The target is a bacterial J domain-containing protein.

Target sequence (residues named without a prefix): MTSSRDYYGILGLKESASFEDIKKRFRQLALKYHPDRNPGDPISEEMFKLVAEAYHVLSDQERRRLYDHKGHEGLKERGYRGFKRTADVLRTFSSEFFDFLGIAGTGSQRHPSRGADLCF

Starting antibody Fv (heavy chain H: and light chain L:, each numbered sequentially): VH: QVQLQQPGAELVKPGASVKLSCKASGYTFTAAMMNWVKQRPGQGLEWIGNINPLSGRINYNEKFKRKATLTVDTSSSTAYMQLSSLTSDDSAVYYCVRLDLRDTSGLYWGQGTLVTVSA VL: DIVMTQAAPSVSVTPGESVSISCRSSKSLVNGAGDTMLYWFLQRPGQSPQLLIYRASNRFSGVPDRFSGSGSGTAFTLRISRVEAEDVGVYYCLQLREYPFTFGAGTKLELK

Folding the sequences together gives this model.
């Protein structure tokens, strides 16, 4: 039985998870399925996009609240779409990848969205 | 325990379409890719394509891109494959096959649907 | 496309003895994580396929320990010891390394 808790399951978290739990799991899973570590691997590619989608929804207070109450249908009604390609994930979270994947760089000027997102 | 329920048989006429169903239970539907596989009598197995039930992303074997259309209904945990413009070459058993994305330790096969295309 | 070759279309074995079934791939099935994306399954007469071995060498839950998989890269073997009547059927290998996913042609196991 599929439920509105699918994103929590993708991250291996309970619905009560804190933002820090969500961020920690995203870091772990995004590294595991990163396309640079998994070239030409369709299964890892799909997981990378799913993990990124889960993080994108659960790390934003408004998207998380909508998801918790109305599930995927609520997100869809508001025009939310997941990631089509791994390149889209990498662009969206470029500063997170620099910050928590241990890559020093000048890309840290972009931070995770905590409010309205044009993709929402 | 993972279960994939498919109707046993479909009898259809040439030129028609058929929509095959695969109802899933016993796992988180959106954490797995649903694959479809064709097996003709006395012949091997061919991968048709798969669908990610969460994102809706579909990957087709090029051979089937113009024959098959994959969809899902997450509210009912059901995957669908529509086969169009049926010919006798489409007579086969069609399996849905669940692949767990997280650890890739599970490939669970449905019981298959025998599609018979007959005038 | 990765071509999966099972050179023997059939094998015959005396009950209680052992048999090996071979599968070769046209390209390495090792992914970036070091996993070998090769799967073995059995289709008994009149039944749907069932998984035996995942990632080349791991027995799926509930599969007897007389089934074992080995090999790496491009050459793989399924070994069945103490063959029983319930082992009769067609054995297929499958690669999940890249799209399109592809199967071997199958090897039928028969009892003498």
């Amino acid at each position: 039985m599929t439920s509105s808790r699918d994103y929590y399951g993708i991250l291996g978290l309970k619905e009560s998870a804190s933002f820090e739990d969500i961020k920690k799991r995203f870091r772990q899973l995004a590294l595991k399925y990163h396309p640079d570590r998994n070239p030409g691997d369709p299964i890892s590619e799909e997981m990378f996009k799913l993990v990124a989608e889960a993080y994108h929804v659960l790390s934003d207070q408004e998207r998380r609240r909508l998801y918790d109450h109305k599930g995927h249908e609520g997100l869809k009604e508001r025009g939310y779409r997941g990631f089509k390609r791994t390149a889209d994930v990498l662009r969206t979270f470029s500063s997170e990848f620099f910050d928590f994947l241990g890559i020093a760089g000048t890309g840290s000027q972009r931070h995770p969205s905590r409010g309205a997102d044009l993709c929402f | 325990q993972v279960q994939l329920q498919q109707p046993g048989a479909e009898l259809v006429k040439p030129g028609a379409s058929v929509k095959l169903s695969c109802k899933a239970s016993g796992y988180t539907f959106t954490a797995a890719m649903m694959n479809w596989v064709k097996q003709r009598p006395g012949q091997g197995l061919e991968w048709i394509g798969n669908i990610n039930p969460l994102s809706g992303r579909i990957n087709y074997n090029e051979k089937f891109k113009r024959k098959a259309t994959l969809t899902v209904d997450t509210s009912s945990s059901t995957a669908y494959m529509q086969l169009s413009s049926l010919t006798s070459d489409d007579s086969a058993v069609y399996y849905c096959v669940r692949l767990d994305l997280r650890d890739t330790s599970g490939l669970y096969w449905g019981q298959g649907t025998l599609v018979t295309v007959s005038a | 496309d990765i071509v999966m070759t099972q050179a023997a279309p059939s094998v015959s074995v005396t009950p209680g003895e052992s048999v090996s079934i071979s599968c070769r791939s046209s390209k390495s099935l090792v992914n970036g994580a070091g996993d070998t994306m090769l799967y073995w399954f059995l289709q008994r007469p009149g039944q749907s396929p069932q998984l035996l071995i995942y990632r080349a060498s791991n027995r799926f839950s509930g599969v007897p320990d007389r089934f074992s998989g080995s090999g790496s890269g491009t050459a793989f073997t399924l070994r069945i010891s103490r063959v029983e009547a319930e082992d009769v059927g067609v054995y297929y290998c499958l690669q999940l390394r890249e799209y399109p996913f592809t199967f071997g042609a199958g090897t039928k196991l028969e009892l003498k």

The structures and binding effects described here are all computed, and none has been measured.

## Step 1: Tyrosine in CDR-H3

With H:R102Y, predicted affinity falls sharply. In the starting design, H:Arg102 hydrogen-bonds to the backbone of the target's Gly9 and, through its own backbone, to Tyr33. The model cannot place the variant reliably, so there are no new contacts to compare. A rigid aromatic ring may fit poorly where a flexible chain can adapt.

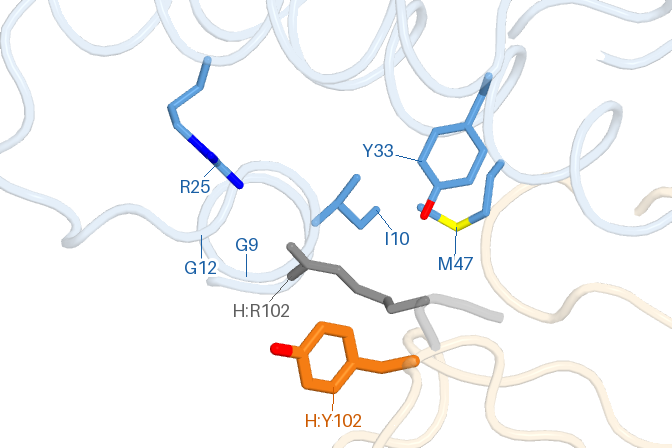
H:R102Y overlaid on the earlier pose near Gly9, Tyr33 and Met47, with the old side chain gray, the new one orange and target residues blue. Only one of the repeated predictions is pictured each time, with dashes for its possible hydrogen bonds; the discussion ignores those that don't recur across predictions.

## Step 2: CDR-H1 and CDR-L3

H:T30L+L:R97G is predicted to impair binding severely. H:Thr30 has no consistent contact, whereas L:Arg97 hydrogen-bonds to the backbone of Pro39 and Gly40 in a target loop. No dependable pose emerges for the variant. Glycine has no side chain to reach that loop, a plausible cause, although the two substitutions are not tested separately.

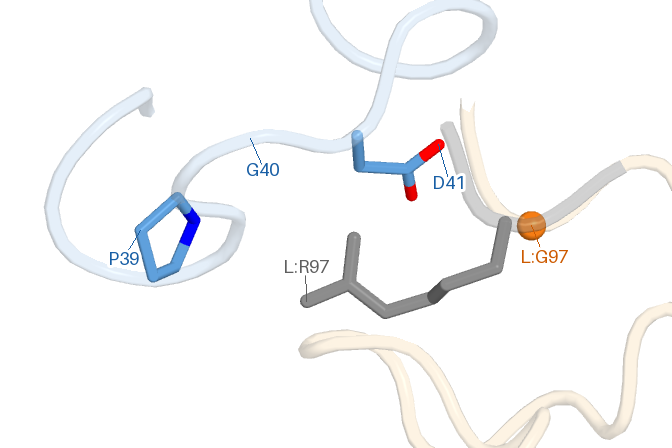
L:R97G beside the target's Pro39, Gly40 and Asp41.

## Step 3: CDR-H2 and CDR-L3

H:S55K+L:R97Y makes a much poorer predicted binder than the starting design. H:Ser55 only grazes Glu46 and Glu53, and the variant's placement is too uncertain to show whether lysine reaches either acid. Tyrosine, meanwhile, lacks the several hydrogen-bond donors that arginine offers the Pro39–Gly40 backbone. Either substitution could be responsible.

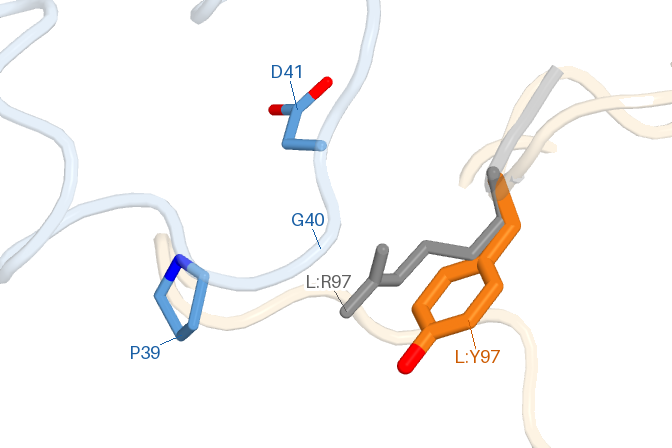
L:R97Y overlaid on the earlier pose, with Pro39, Gly40 and Asp41.

## Step 4: Tyrosine in CDR-L1

L:G32Y is less likely to bind, by the model. L:Gly32 lies just within reach of Arg37. The tyrosine instead rests against Arg5, Glu46 and Leu50, with a backbone hydrogen bond to Glu46, but the antibody now sits in a different pose. These contacts therefore belong to another arrangement, and the original one may have little room for a side chain here.

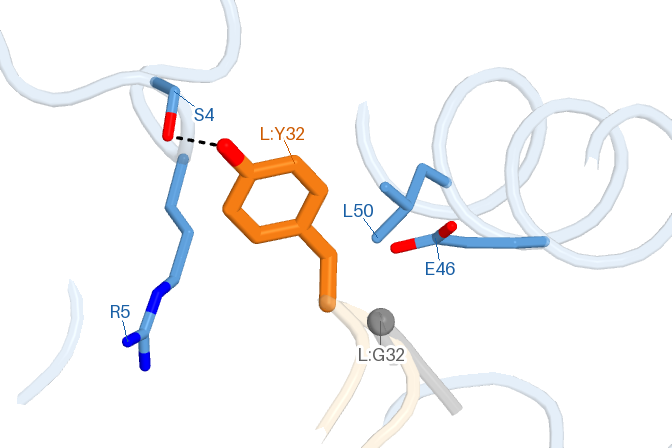
L:G32Y near Arg5, Glu46 and Leu50, with the old binder overlaid on the new pose.

## Step 5: Alanine in CDR-L3

Predicted affinity falls with L:L96A. L:Leu96 lies against Ile43, a hydrophobic target residue also contacted by H:Leu99, H:Leu101 and H:Thr104. The variant yields no trustworthy pose, but shortening leucine to a methyl group probably leaves a gap in this cluster.

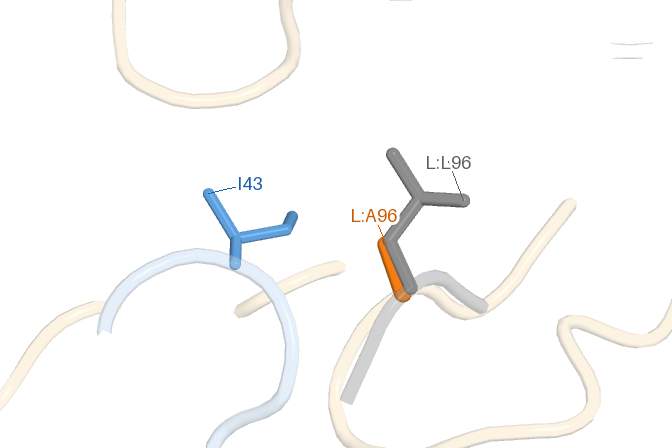
L:L96A overlaid on the earlier pose beside Ile43.

## Step 6: Glutamate in CDR-L1

L:G32E is predicted to impair binding greatly. Glutamate might seem a natural partner for nearby Arg37, yet the model finds no settled pose. Since both an aromatic and an acidic replacement fare worse, glycine's small size or backbone freedom may be what counts.

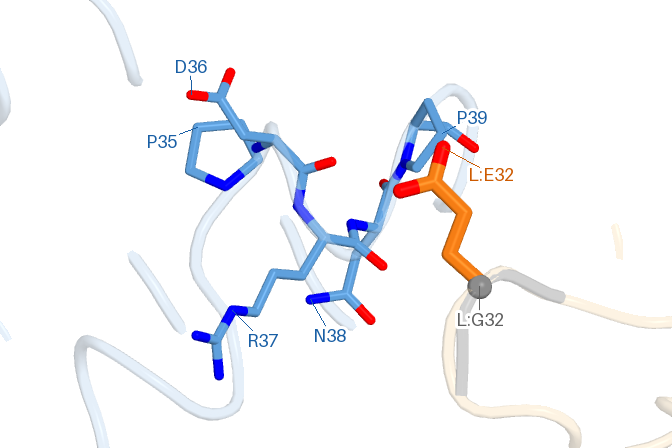
L:G32E overlaid on the earlier pose near Asp36, Arg37 and Asn38.

## Step 7: CDR-H1 and CDR-H2

H:T28S+H:G56D is predicted to improve binding and becomes the best design so far. Neither original residue holds a steady contact. H:Ser28 now brushes Ser4 and Asp6, while H:Asp56 forms a salt bridge with Lys76, and L:Phe101 loses its contact with Pro42. The new charge pair is the likelier source of the gain, but the substitutions arrive together, so neither can take the credit.

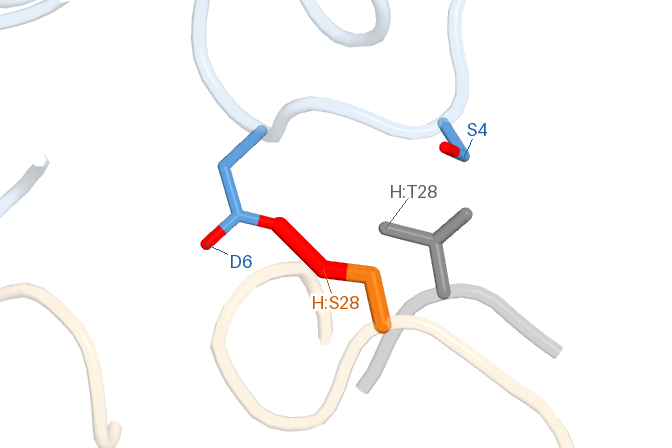
H:T28S beside the target's Ser4 and Asp6.

## Step 8: A pair of tyrosines

H:A31Y+H:N52Y is a poorer predicted binder than the best design so far. Unlike the alanine, H:Tyr31 engages the target, lying against Asp6 and Ile10 and hydrogen-bonding to the Ile10 backbone. H:Tyr52 contacts Leu50 but gives up the asparagine's hydrogen bond and packing with Glu46.

Elsewhere, L:Phe101 regains Pro42, while H:Arg57 and H:Arg102 lose their bonds to the backbones of Phe83 and Gly9, respectively. The added aromatic surface apparently fails to repay the lost polar contacts.

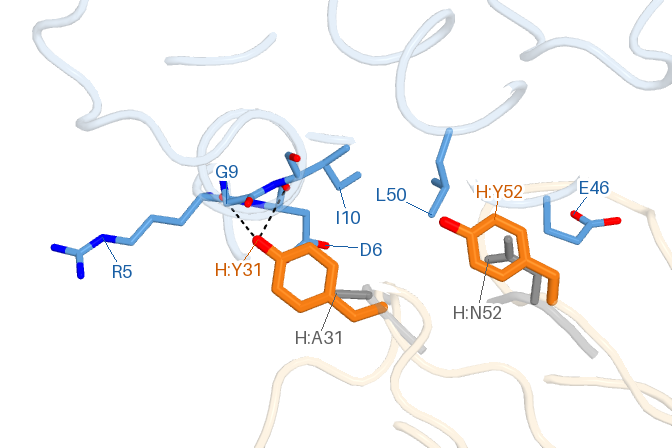
H:A31Y+H:N52Y with Asp6, Ile10, Glu46 and Leu50.

## Step 9: Tyrosine and aspartate

Predicted affinity drops steeply with H:T30Y+L:L96D. In the best design so far, H:Thr30 makes only marginal contact with Asp6, as does L:Leu96 with Ile43. The variant has no reliable pose. A charge beside hydrophobic Ile43 could be costly, which would fit the preference for leucine over alanine in step 5, but the bulky tyrosine may also contribute.

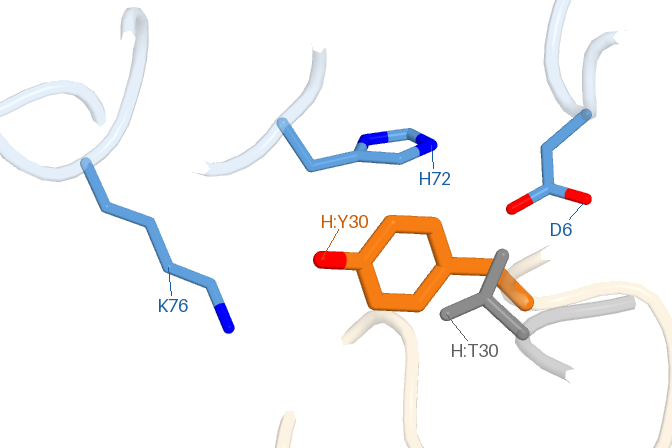
H:T30Y overlaid on the earlier pose near Asp6, His72 and Lys76.

## Step 10: Arginine in CDR-L3

L:Y99R is far less likely to bind, by the model. L:Tyr99 sits against Pro42, and aromatic rings make good partners for proline's ring. With arginine, the antibody cannot be placed with confidence, perhaps because a flexible, charged chain is a poor replacement for that flat surface.

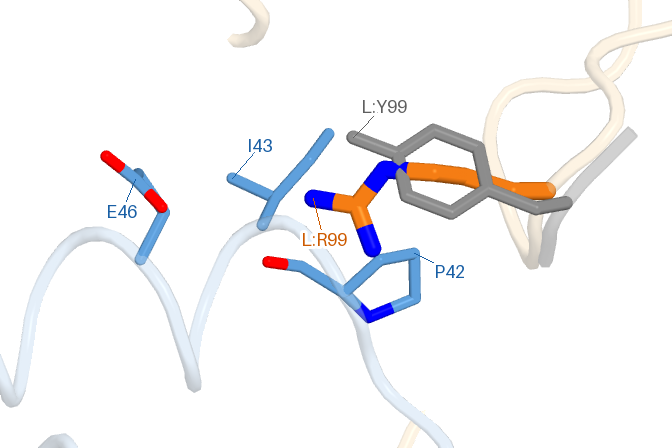
L:Y99R overlaid on the earlier pose near Pro42, Ile43 and Glu46.

## Step 11: Glutamate in CDR-H3

Predicted affinity rises with H:R102E, and the substitution is carried forward. The arginine's hydrogen bond to the Gly9 backbone and its packing against Met47 disappear, and H:Glu102 shows only a backbone hydrogen bond to Tyr33. These contacts do not explain the gain. Together with step 1, the result suggests that arginine is dispensable here, but that its replacement matters.

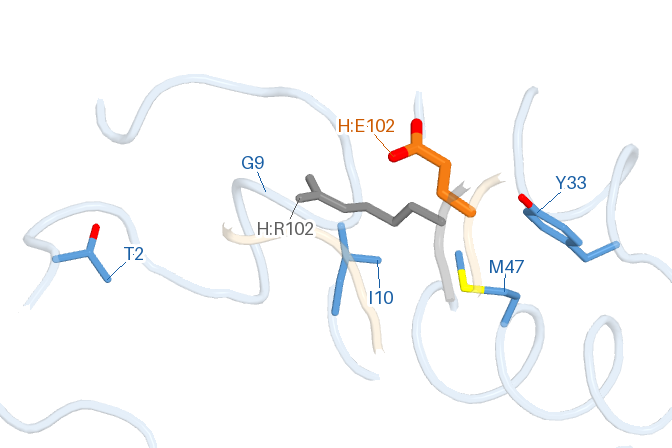
H:R102E with the target's Gly9, Tyr33 and Met47.

## Step 12: Isoleucine in CDR-H2

H:L54I gives a better predicted binder, which becomes the best design so far. Leucine contacts Asp6, Leu50 and His72, and isoleucine keeps Asp6 and Leu50 while releasing His72. In the framework, H:Val72 now meets Met1 and H:Thr74 meets Thr2. Isoleucine is the same size as leucine but branches nearer the backbone, which may let the heavy chain settle against the target's N-terminus.

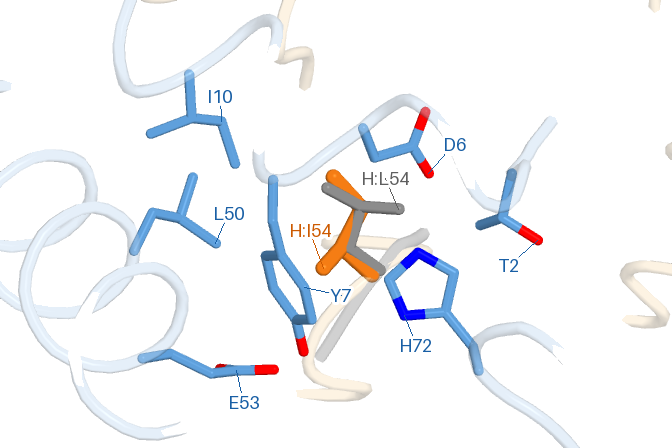
H:L54I with Asp6, Leu50 and His72.

## Step 13: Valine and glycine in CDR-H2

H:I54V+H:D56G is predicted to impair binding substantially. Valine still reaches Asp6 and Leu50, but the return to glycine removes the salt bridge with Lys76. The framework contacts with Met1 and Thr2 also vanish, as does a contact between L:Phe101 and Ile43. This step alone cannot divide the loss between the substitutions.

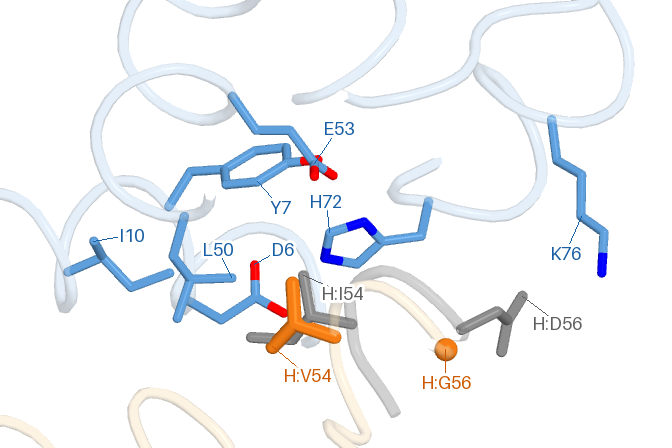
H:I54V+H:D56G with Asp6, Leu50 and Lys76.

## Step 14: Leucine and methionine

H:I54L+L:R97M is much less likely to bind, by the model. H:Leu54 contacts Leu50 and His72 but leaves Asp6, and the framework loses Met1 and Thr2. L:Met97 merely skims Gly40 and Pro42, and its side chain cannot donate arginine's hydrogen bonds to the loop backbone. Undoing step 12 presumably explains part of the drop, and losing those bonds may explain the rest.

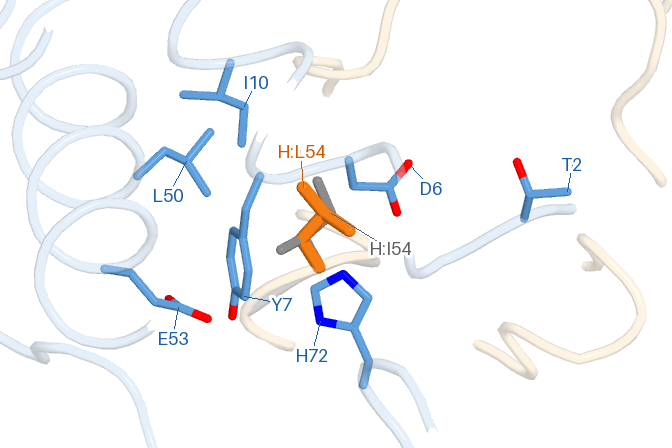
H:I54L with Asp6, Leu50 and His72.

## Step 15: Valine in CDR-H2

With H:I54V alone, predicted affinity falls markedly. Valine keeps the Asp6 and Leu50 contacts, and H:Leu101 gains one with Ile43, but H:Val72 loses Met1. This substitution could thus account for step 13 even without the loss of the salt bridge. Valine branches like isoleucine but is a carbon shorter, so the site seems to need both isoleucine's shape and its volume.

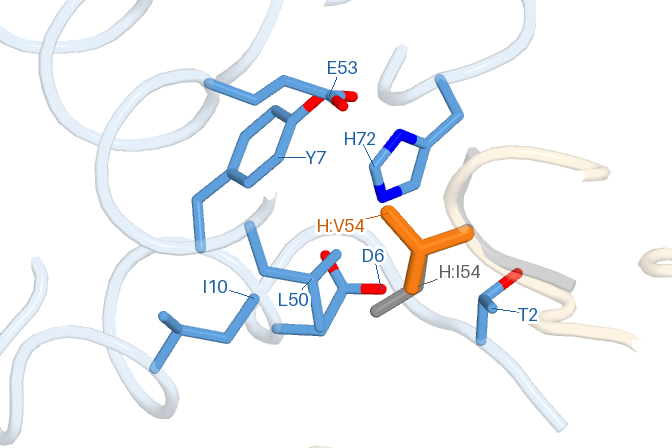
H:I54V with Asp6, Tyr7 and Leu50.

## Step 16: Arginine and isoleucine

H:Y27R+H:P53I is predicted to impair binding. Neither H:Tyr27 nor its replacement has a lasting contact. H:Pro53 rests on Met1, whereas isoleucine does not engage the target. Also lost are the H:Ser55 hydrogen bond to Glu46 and the contacts of H:Val72 with Met1 and L:Phe101 with Ile43. Proline may hold CDR-H2 in shape, though an indirect effect of H:Arg27 cannot be excluded.

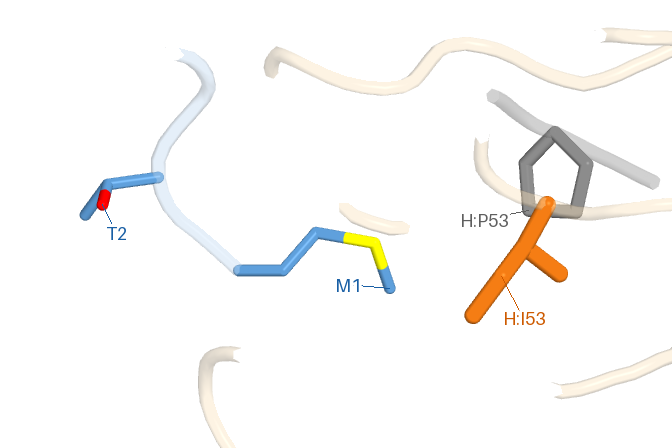
H:P53I beside the target's Met1 and Thr2.

## What the predictions favor

The best design overall comes from step 12 and carries H:T28S+H:L54I+H:G56D+H:R102E. It is a far better predicted binder than the starting design, and its interface is modelled with confidence.

Final sequence: VH: QVQLQQPGAELVKPGASVKLSCKASGYSFTAAMMNWVKQRPGQGLEWIGNINPISDRINYNEKFKRKATLTVDTSSSTAYMQLSSLTSDDSAVYYCVRLDLEDTSGLYWGQGTLVTVSA VL: DIVMTQAAPSVSVTPGESVSISCRSSKSLVNGAGDTMLYWFLQRPGQSPQLLIYRASNRFSGVPDRFSGSGSGTAFTLRISRVEAEDVGVYYCLQLREYPFTFGAGTKLELK

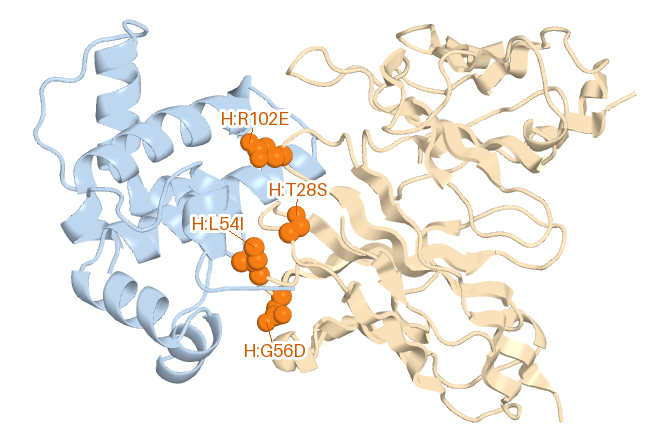
The final complex, with the target pale blue, the binder pale orange and side chains that differ from the start as orange spheres.

The predictions favor a polar network around the target's Glu46, with hydrogen bonds from H:Asn52 and H:Ser55 and a salt bridge from H:Arg57. That arginine also bonds to the Phe83 backbone, despite lying close to the like-charged Lys49. An acid at H:56 pairs with Lys76, although its benefit is never isolated.

Nonpolar surfaces call for closely fitted side chains. Isoleucine at H:54 suits the site by Asp6 and Leu50 better than leucine or valine, while H:Pro53 and the framework meet the N-terminus. H:Leu99, H:Thr104 and L:Phe101 cover Ile43, and H:Met33 and H:Leu101 flank Glu46, with the leucine also reaching Met47.

At the target loop, the model favors arginine at L:97 for the Pro39–Gly40 backbone and tyrosine at L:99 for Pro42. Every variant lacking that arginine fares much worse, though each carries another substitution too. Glutamate is preferred at H:102, for reasons the contacts leave open.

The changes to avoid, on these predictions, are bulk or negative charge at L:32, shrinking L:Leu96, arginine at L:99, tyrosine at H:102, and added aromatic contacts that displace the hydrogen bonds already in place.